Edits to a minibinder against a SLOG family protein

The target is a SLOG family protein from Hyphomicrobiales, possibly a single domain of it: MVRRVARATEEDMQRNAKQSTPDAGFRIAIIGSRTFSNTKLLTNIMDEHLDRATLIVSGGADGGDKMGARWARKNGLPTKIFEPDHKRYRHAYHHRNRLIVENCDLVVAFWDGRSTGTKYTIDYARKLGVDVRIVKF

The starting design is a 66-residue minibinder: QEYDIDEPLELARDVYKMYTEMIENGDVEADENALKDVEDAKQEIEEFEAERAARKSGKKGKKKKQ

Predicted complex (target, then binder):
Amino acid sequence: MVRRVARATEEDMQRNAKQSTPDAGFRIAIIGSRTFSNTKLLTNIMDEHLDRATLIVSGGADGGDKMGARWARKNGLPTKIFEPDHKRYRHAYHHRNRLIVENCDLVVAFWDGRSTGTKYTIDYARKLGVDVRIVKF
Amino acid sequence: QEYDIDEPLELARDVYKMYTEMIENGDVEADENALKDVEDAKQEIEEFEAERAARKSGKKGKKKKQ
């Protein structure tokens, strides 16, 4: 379990060992349709990953993203939030979702089976060889 | 200030390609919403390509179609 490592990790020793991997654990992206509202389902799914998770990656959108960030905070996990840049990109959400996938080891996708935006992110993750867990709701 | 359109154009092309593939593969139902998403992506590519072409020609030609 990654948590036991922290005690041997007074700053100086870990700095030498962790300089090249500032986040060497297991990064999990939580994505989902903005209409996803089932907090209980999200909690049940994410609790299965709690033992290995070291960082939660998500967007800043309402729904699944905010529920995922709340779950991470409740469990003492850091988060990395990628916001869409609407000023630079017309496909700001797709660009943002690419960044999410590029910064995680597993995508947990809460998907209604119809959202093309969520499916895009799933397919992009598979294209890059990032593991995907699809949770249909 | 002039913004870079090459990266956004490549993103738009990738979005269009992946949307059409997910529909062709049957991964999503080709309902009204999915088809609109595909058409929106196609229109955005056309708009970026027109902007890119206008910058390369150095002219802001009149749009005769509209």

All structures and changes in binding described here are computed predictions, not measurements.

Step 1. A34->T changes a residue in the binder's second helix that only grazes target T116. The variant ranks about level with the start, and the edit is not kept. T34 also makes only glancing contact. Binder Y19 and V28 gain contacts with T116, while binder D37 loses its hydrogen bond to it, so small gains and losses may cancel.

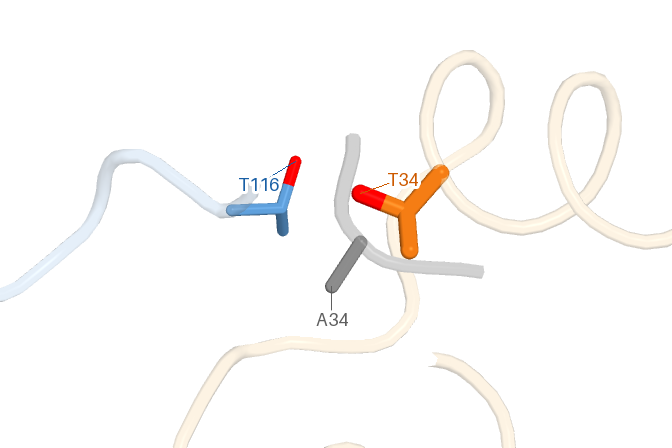
A34->T beside target T116, with the old side chain in gray, the new one in orange and target residues in blue, as in all close-ups. Here and below, any dashes link polar atoms that lie close in one sampled model; the discussion ignores those that don't recur across predictions.

Step 2. D14->W/Y19->L alters the first helix. D14 forms salt bridges with target R98 and K127 and a hydrogen bond to Y120, while Y19 hydrogen-bonds to target H94 and lies against T116 and Y120. The pair is a predicted loss and is dropped. The binder shifts, with W14 resting on target H94, R98 and Y124, and L19 on Y120. Neither side chain replaces the polar bonds, a plausible cost, although the two effects cannot be separated.

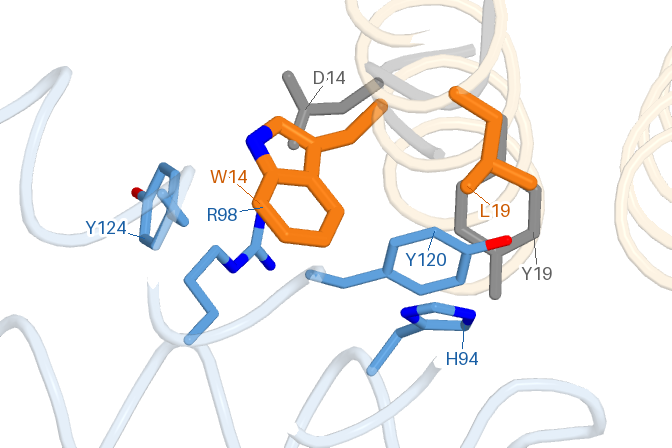
D14->W/Y19->L with target H94, R98, Y120 and Y124, the old binder overlaid on the new pose.

Step 3. E47->Q removes the charge from a second-helix residue that forms a salt bridge with target R90. The prediction is essentially unchanged, and E47 stays. Q47 hardly reaches R90, which suggests that this salt bridge contributes little.

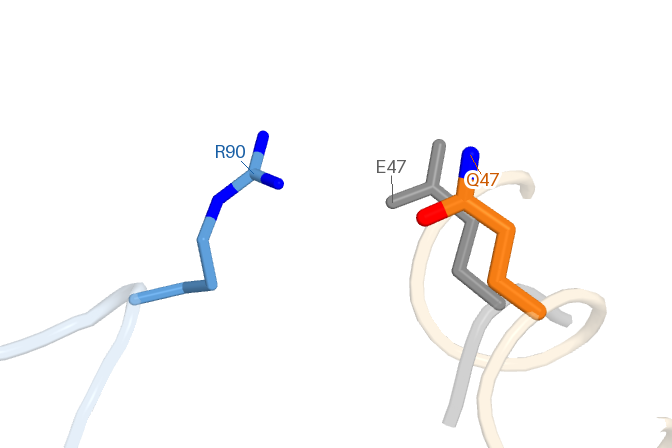
E47->Q next to target R90.

Step 4. A41->V enlarges a second-helix residue that just brushes target H91. The variant comes out ahead in the prediction and becomes the best design so far. V41 sits against H91, and its extra methyl groups probably fill space that alanine leaves open. The gain comes despite binder V15 losing contact with H91 and binder Y19 with target Y120.

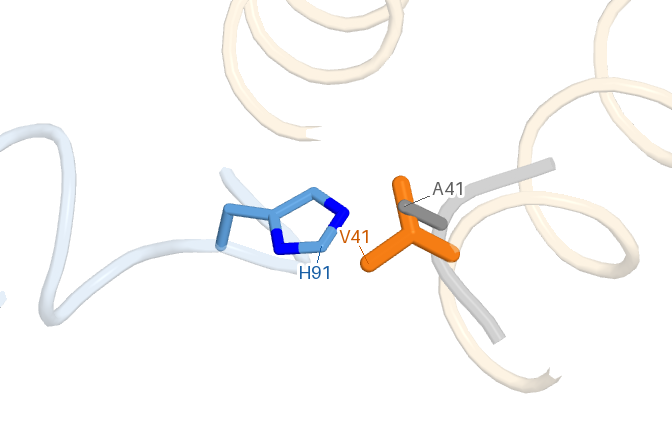
A41->V next to target H91.

Step 5. D27->E/A34->E introduces two glutamates. D27, in the loop between the binder's helices, lies against target K119 and forms a salt bridge with it, while A34 grazes target T116. The result is a large predicted loss, and both edits are discarded. No reliable bound arrangement emerges. The longer acid may fit K119 poorly, or the new charge may be unwelcome near T116.

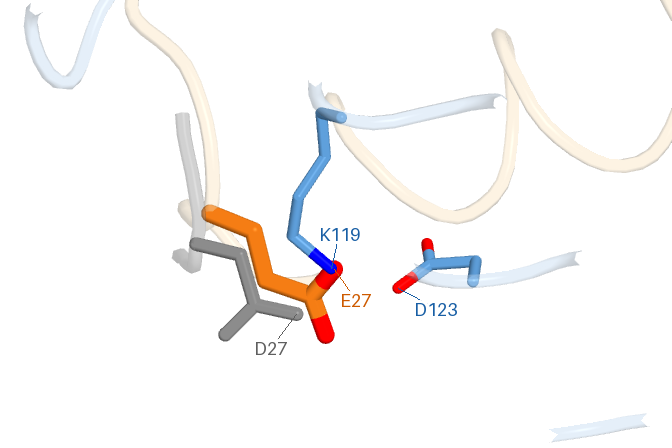
D27->E with target K119 and D123.

Step 6. L11->M replaces a first-helix leucine nestled against target Y89, H95 and R98. The variant is expected to be a weaker binder, so leucine stays. M11 still touches H95 and R98 but not Y89, and the bonds from binder E7 to target R88 and from binder D14 to target Y120 disappear. The site seems to prefer leucine's compact, branched shape to a flexible chain.

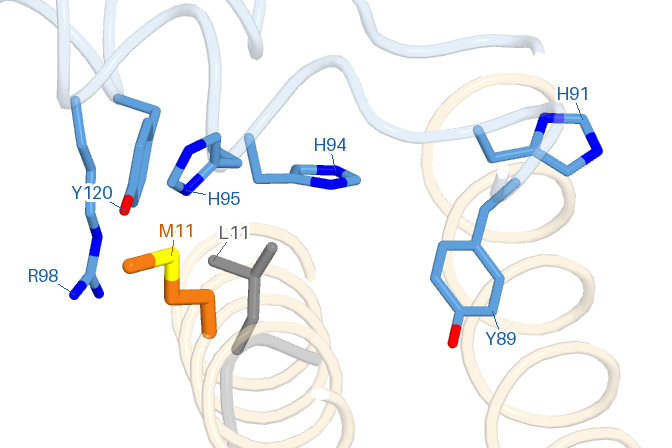
L11->M among target Y89, H91, H94, H95, R98 and Y120.

Step 7. P8->V changes a proline near the start of the first helix that rests on target Y89. It ranks worse than the best design so far and is dropped. V8 only skims target R88 and Y89. Valine apparently gives up the fit against the aromatic ring and has no polar side-chain group to offer instead.

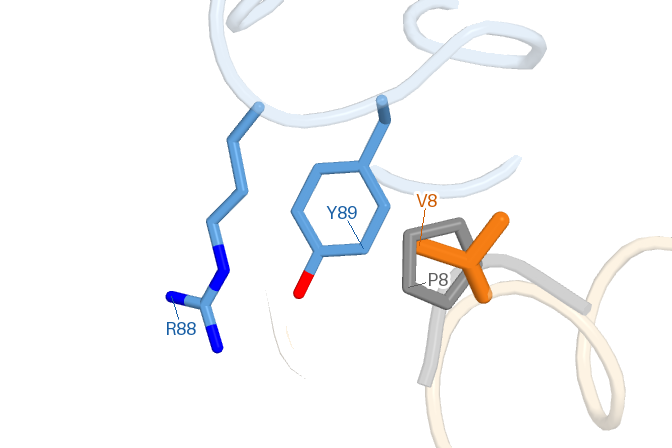
P8->V with target R88 and Y89.

Step 8. Y19->R puts a positive charge where tyrosine hydrogen-bonds to target H94 and touches T116. The variant is expected to be a much weaker binder and is set aside. Its placement on the target is uncertain, so no new contacts can be assigned. A long cationic side chain is probably hard to accommodate on a face already rich in arginine and lysine.

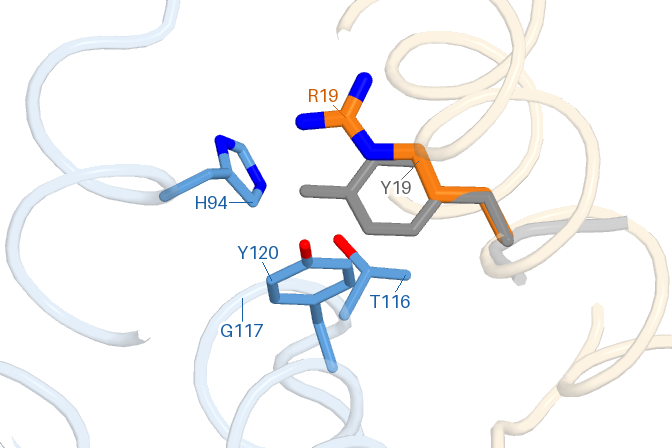
Y19->R with target H94, T116, G117 and Y120, the variant overlaid on the earlier pose.

Step 9. D14->E/M22->F enlarges two first-helix residues. D14 pairs with target R98 and hydrogen-bonds to Y120, and M22 lies across target T116, K119 and Y120. The pair comes out far behind in the prediction and is not kept. E14 retains the R98 salt bridge but not the Y120 bond, while F22 trades T116 for target D123. Binder D27 loses its salt bridge to K119, and new contacts from binder E29 to target G113 and R114 evidently do not compensate. Either edit could be responsible.

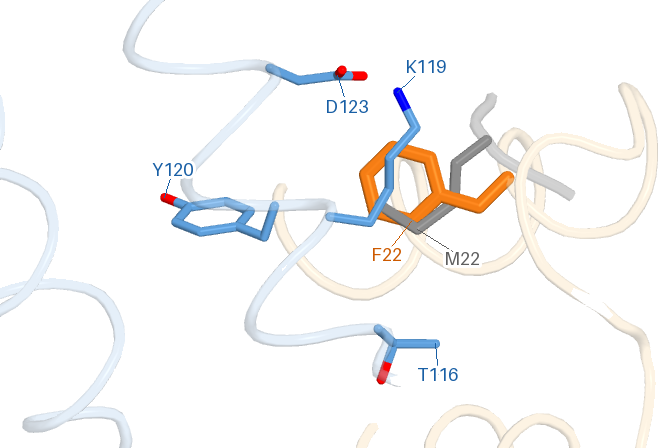
M22->F with target T116, K119, Y120 and D123.

Step 10. D27->M makes the loop residue paired with target K119 nonpolar. This is a large predicted loss, and aspartate stays. The binder has no dependable predicted position on the target. Methionine cannot form the salt bridge, and together with step 5 this suggests that the site suits a short acid, with length possibly mattering as well as charge.

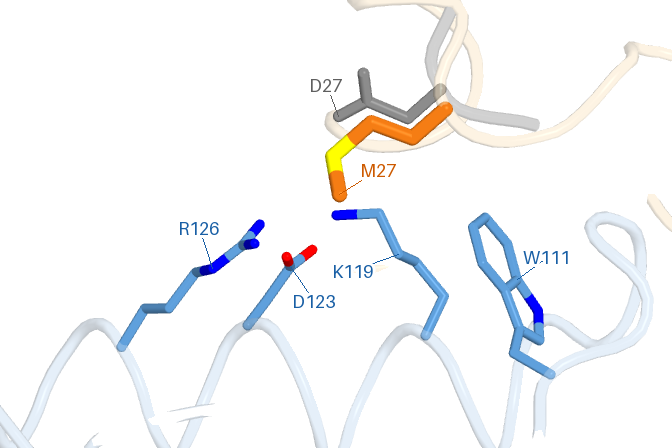
D27->M with target W111, K119, D123 and R126, the variant overlaid on the earlier pose.

Step 11. V28->D changes the next loop residue, which nestles against target W111 and K119. The variant ranks far worse and is discarded. No convincing complex is predicted. Although a lysine is close, valine probably serves as a nonpolar partner for the tryptophan ring, where a carboxylate would be costly to shield from water.

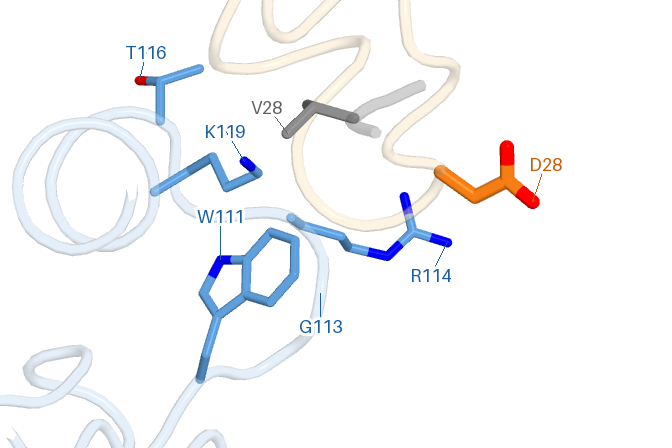
V28->D with target W111, G113, R114, T116 and K119, the variant overlaid on the earlier pose.

Step 12. E44->L replaces a second-helix residue that lies against target R90 and H91 and hydrogen-bonds to H91. The variant is expected to bind much more weakly, and the edit is dropped. Its bound position is unresolved. Leucine's side chain cannot make a hydrogen bond, so the likely cause is the loss of a polar partner for the histidine.

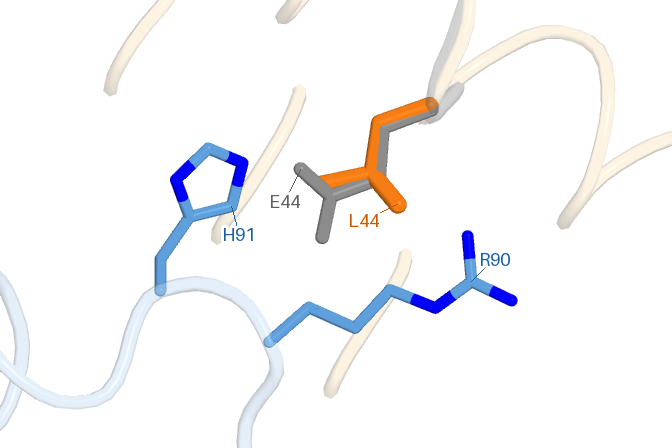
E44->L with target R90 and H91, the variant overlaid on the earlier pose.

Step 13. L11->Y places an aromatic ring where leucine meets target Y89, H95 and R98. It falls far behind in the prediction, and L11 is retained. The model finds no trustworthy way to seat the binder. Tyrosine is probably too bulky for this site, consistent with the shape preference suggested by methionine.

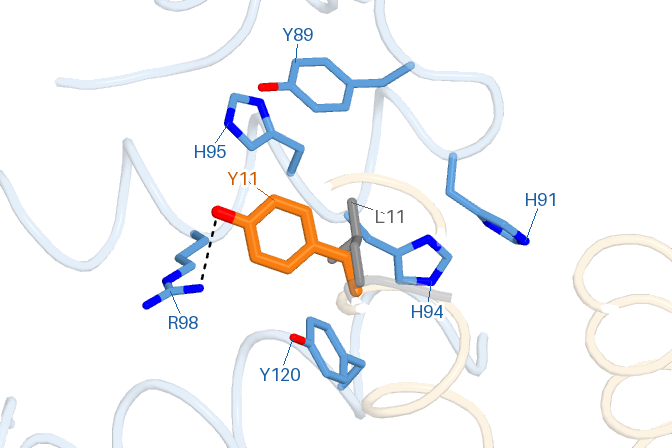
L11->Y among target Y89, H91, H94, H95, R98 and Y120.

Step 14. P8->F/D27->Y puts aromatic residues in place of the proline on target Y89 and the aspartate paired with target K119. The combination is a large predicted loss and is not carried forward. No reliable complex is available to inspect. Removing the acid at position 27 could be enough, as in step 10, so the result says little about F8 itself.

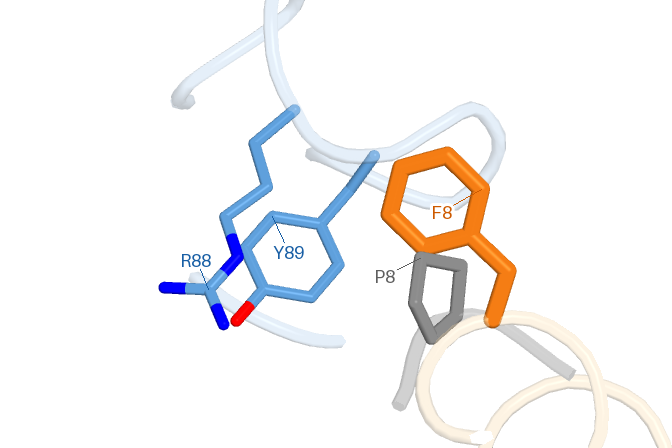
P8->F with target R88 and Y89, the variant overlaid on the earlier pose.

Step 15. E7->D/E44->T shortens a side chain in each helix. E7 forms a salt bridge with target R88 and both touches and hydrogen-bonds to Y89, while E44 contacts target R90 and hydrogen-bonds to H91. The pair is a large predicted gain and becomes the best design so far, with V41 retained. D7 makes no consistent target contact, but binder D6 gains a hydrogen bond to R88 involving the backbone. T44 preserves glutamate's contacts, including the H91 bond, so position 44 appears to need polarity more than charge. The contacts do not explain the size of the gain, and neither edit can be credited alone.

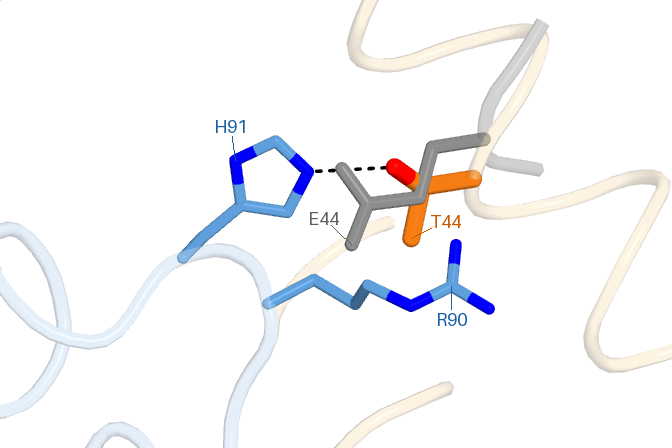
E44->T with target R90 and H91.

Step 16. M22->Y replaces the methionine spanning target T116, K119 and Y120. The variant ranks far worse and is dropped. Y22 keeps K119 and Y120 and hydrogen-bonds to target D123, but leaves T116, and binder M18 loses contact with target D123 and Y124. Phenylalanine shows a similar shift in step 9, suggesting that a rigid ring here disturbs the neighbouring packing.

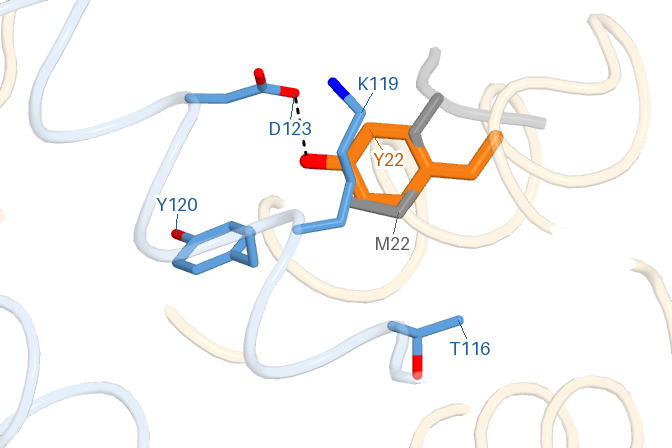
M22->Y with target T116, K119, Y120 and D123.

Step 17. P8->N changes the proline that now rests on target R88 and Y89. The variant is expected to be a stronger binder and becomes the best design so far. N8 keeps the Y89 contact and hydrogen-bonds to the backbone of target R88 and R90, which neither proline nor valine can do with its side chain. Binder Y3 also settles against target K87, R88 and Y89. These additions probably outweigh the lost hydrogen bonds from binder D6 to R88 and binder Y19 to target T116.

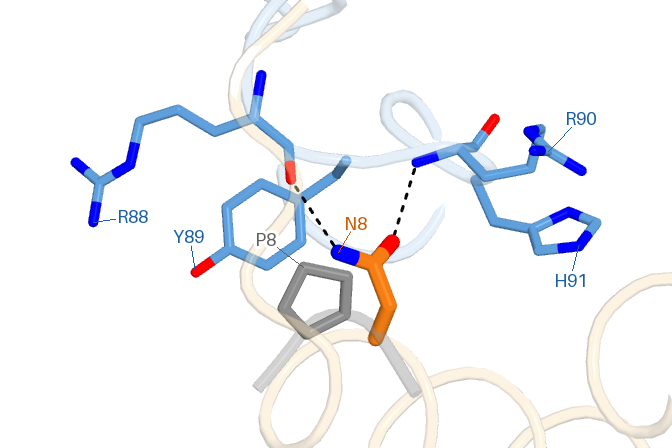
P8->N with target R88, Y89, R90 and H91.

Step 18. Y19->S removes the ring that touches target T116 and carries the hydrogen bond to H94. The prediction shows no clear change, and tyrosine stays. S19 has no lasting contact with the target, so the tyrosine's interactions seem dispensable in this design. The loss with arginine is therefore more likely due to what arginine introduces.

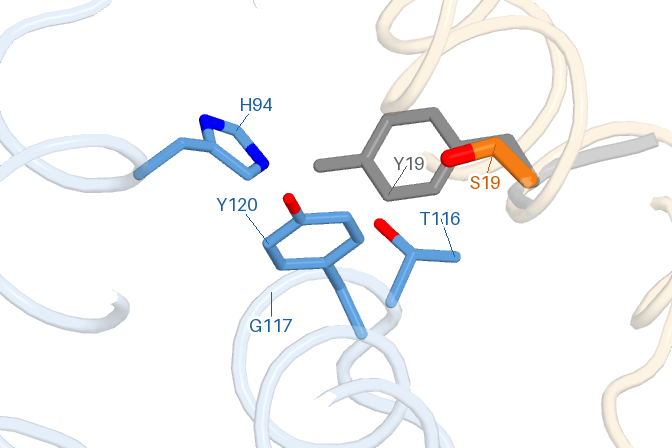
Y19->S with target H94, T116, G117 and Y120, viewed close up.

Step 19. L11->Q/D37->L exchanges polar and nonpolar character at two sites. L11 lies against target H91, H94, H95 and R98, and D37, in the second helix, hydrogen-bonds to target T116. The pair comes out far behind in the prediction and is discarded. The binder shifts, leaving Q11 on target Y89 and H95, and L37 on target T116, K119 and Y120. Binder Y3 and D14 also lose packing contacts. Weaker nonpolar packing at position 11 would fit the earlier steps, but L37 may contribute too.

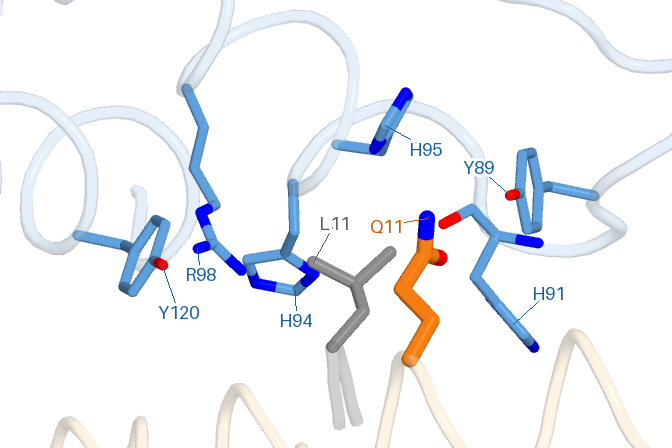
L11->Q among target Y89, H91, H94, H95, R98 and Y120.

The best design overall is that of step 17, carrying E7->D/P8->N/A41->V/E44->T. It ranks far better than the start, and its interface is predicted with confidence.

Its sequence is: QEYDIDDNLELARDVYKMYTEMIENGDVEADENALKDVEDVKQTIEEFEAERAARKSGKKGKKKKQ

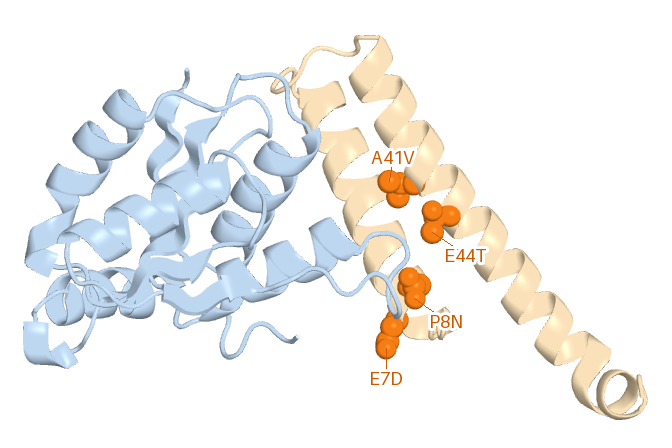
The whole final complex, with the target in pale blue, the binder in pale orange and side chains that differ from the start as orange spheres.

Against this target, the predictions favor closely fitted nonpolar side chains flanked by short polar ones. On the binder's first helix, they favor leucine at 11 against target H91, H94, H95 and R98, and methionine at 22 across target T116, K119 and Y120. Binder V15 and M18 also pack on Y120 but are untested. Asparagine at binder position 8 suits the backbone of the target's R88 to R90 loop. Aspartate at 14 links target R98, K127 and Y120, although it is only ever changed alongside another residue.

In the binder's connecting loop, the predictions favor aspartate at 27 for target K119 and valine at 28 for target W111. On the second helix, target H91 is best served by valine at 41 and a hydrogen-bonding residue at 44, where threonine comes out ahead together with D7. Binder positions 19, 34 and 47 tolerate serine, threonine and glutamine, respectively.

The predictions argue against aromatic rings at binder positions 11 and 22, methionine at 11, valine at 8, arginine at 19, an acid at 28, and nonpolar replacements at 27 or 44. Although this face of the target is rich in positive charge, acidic side chains are favored only at particular positions.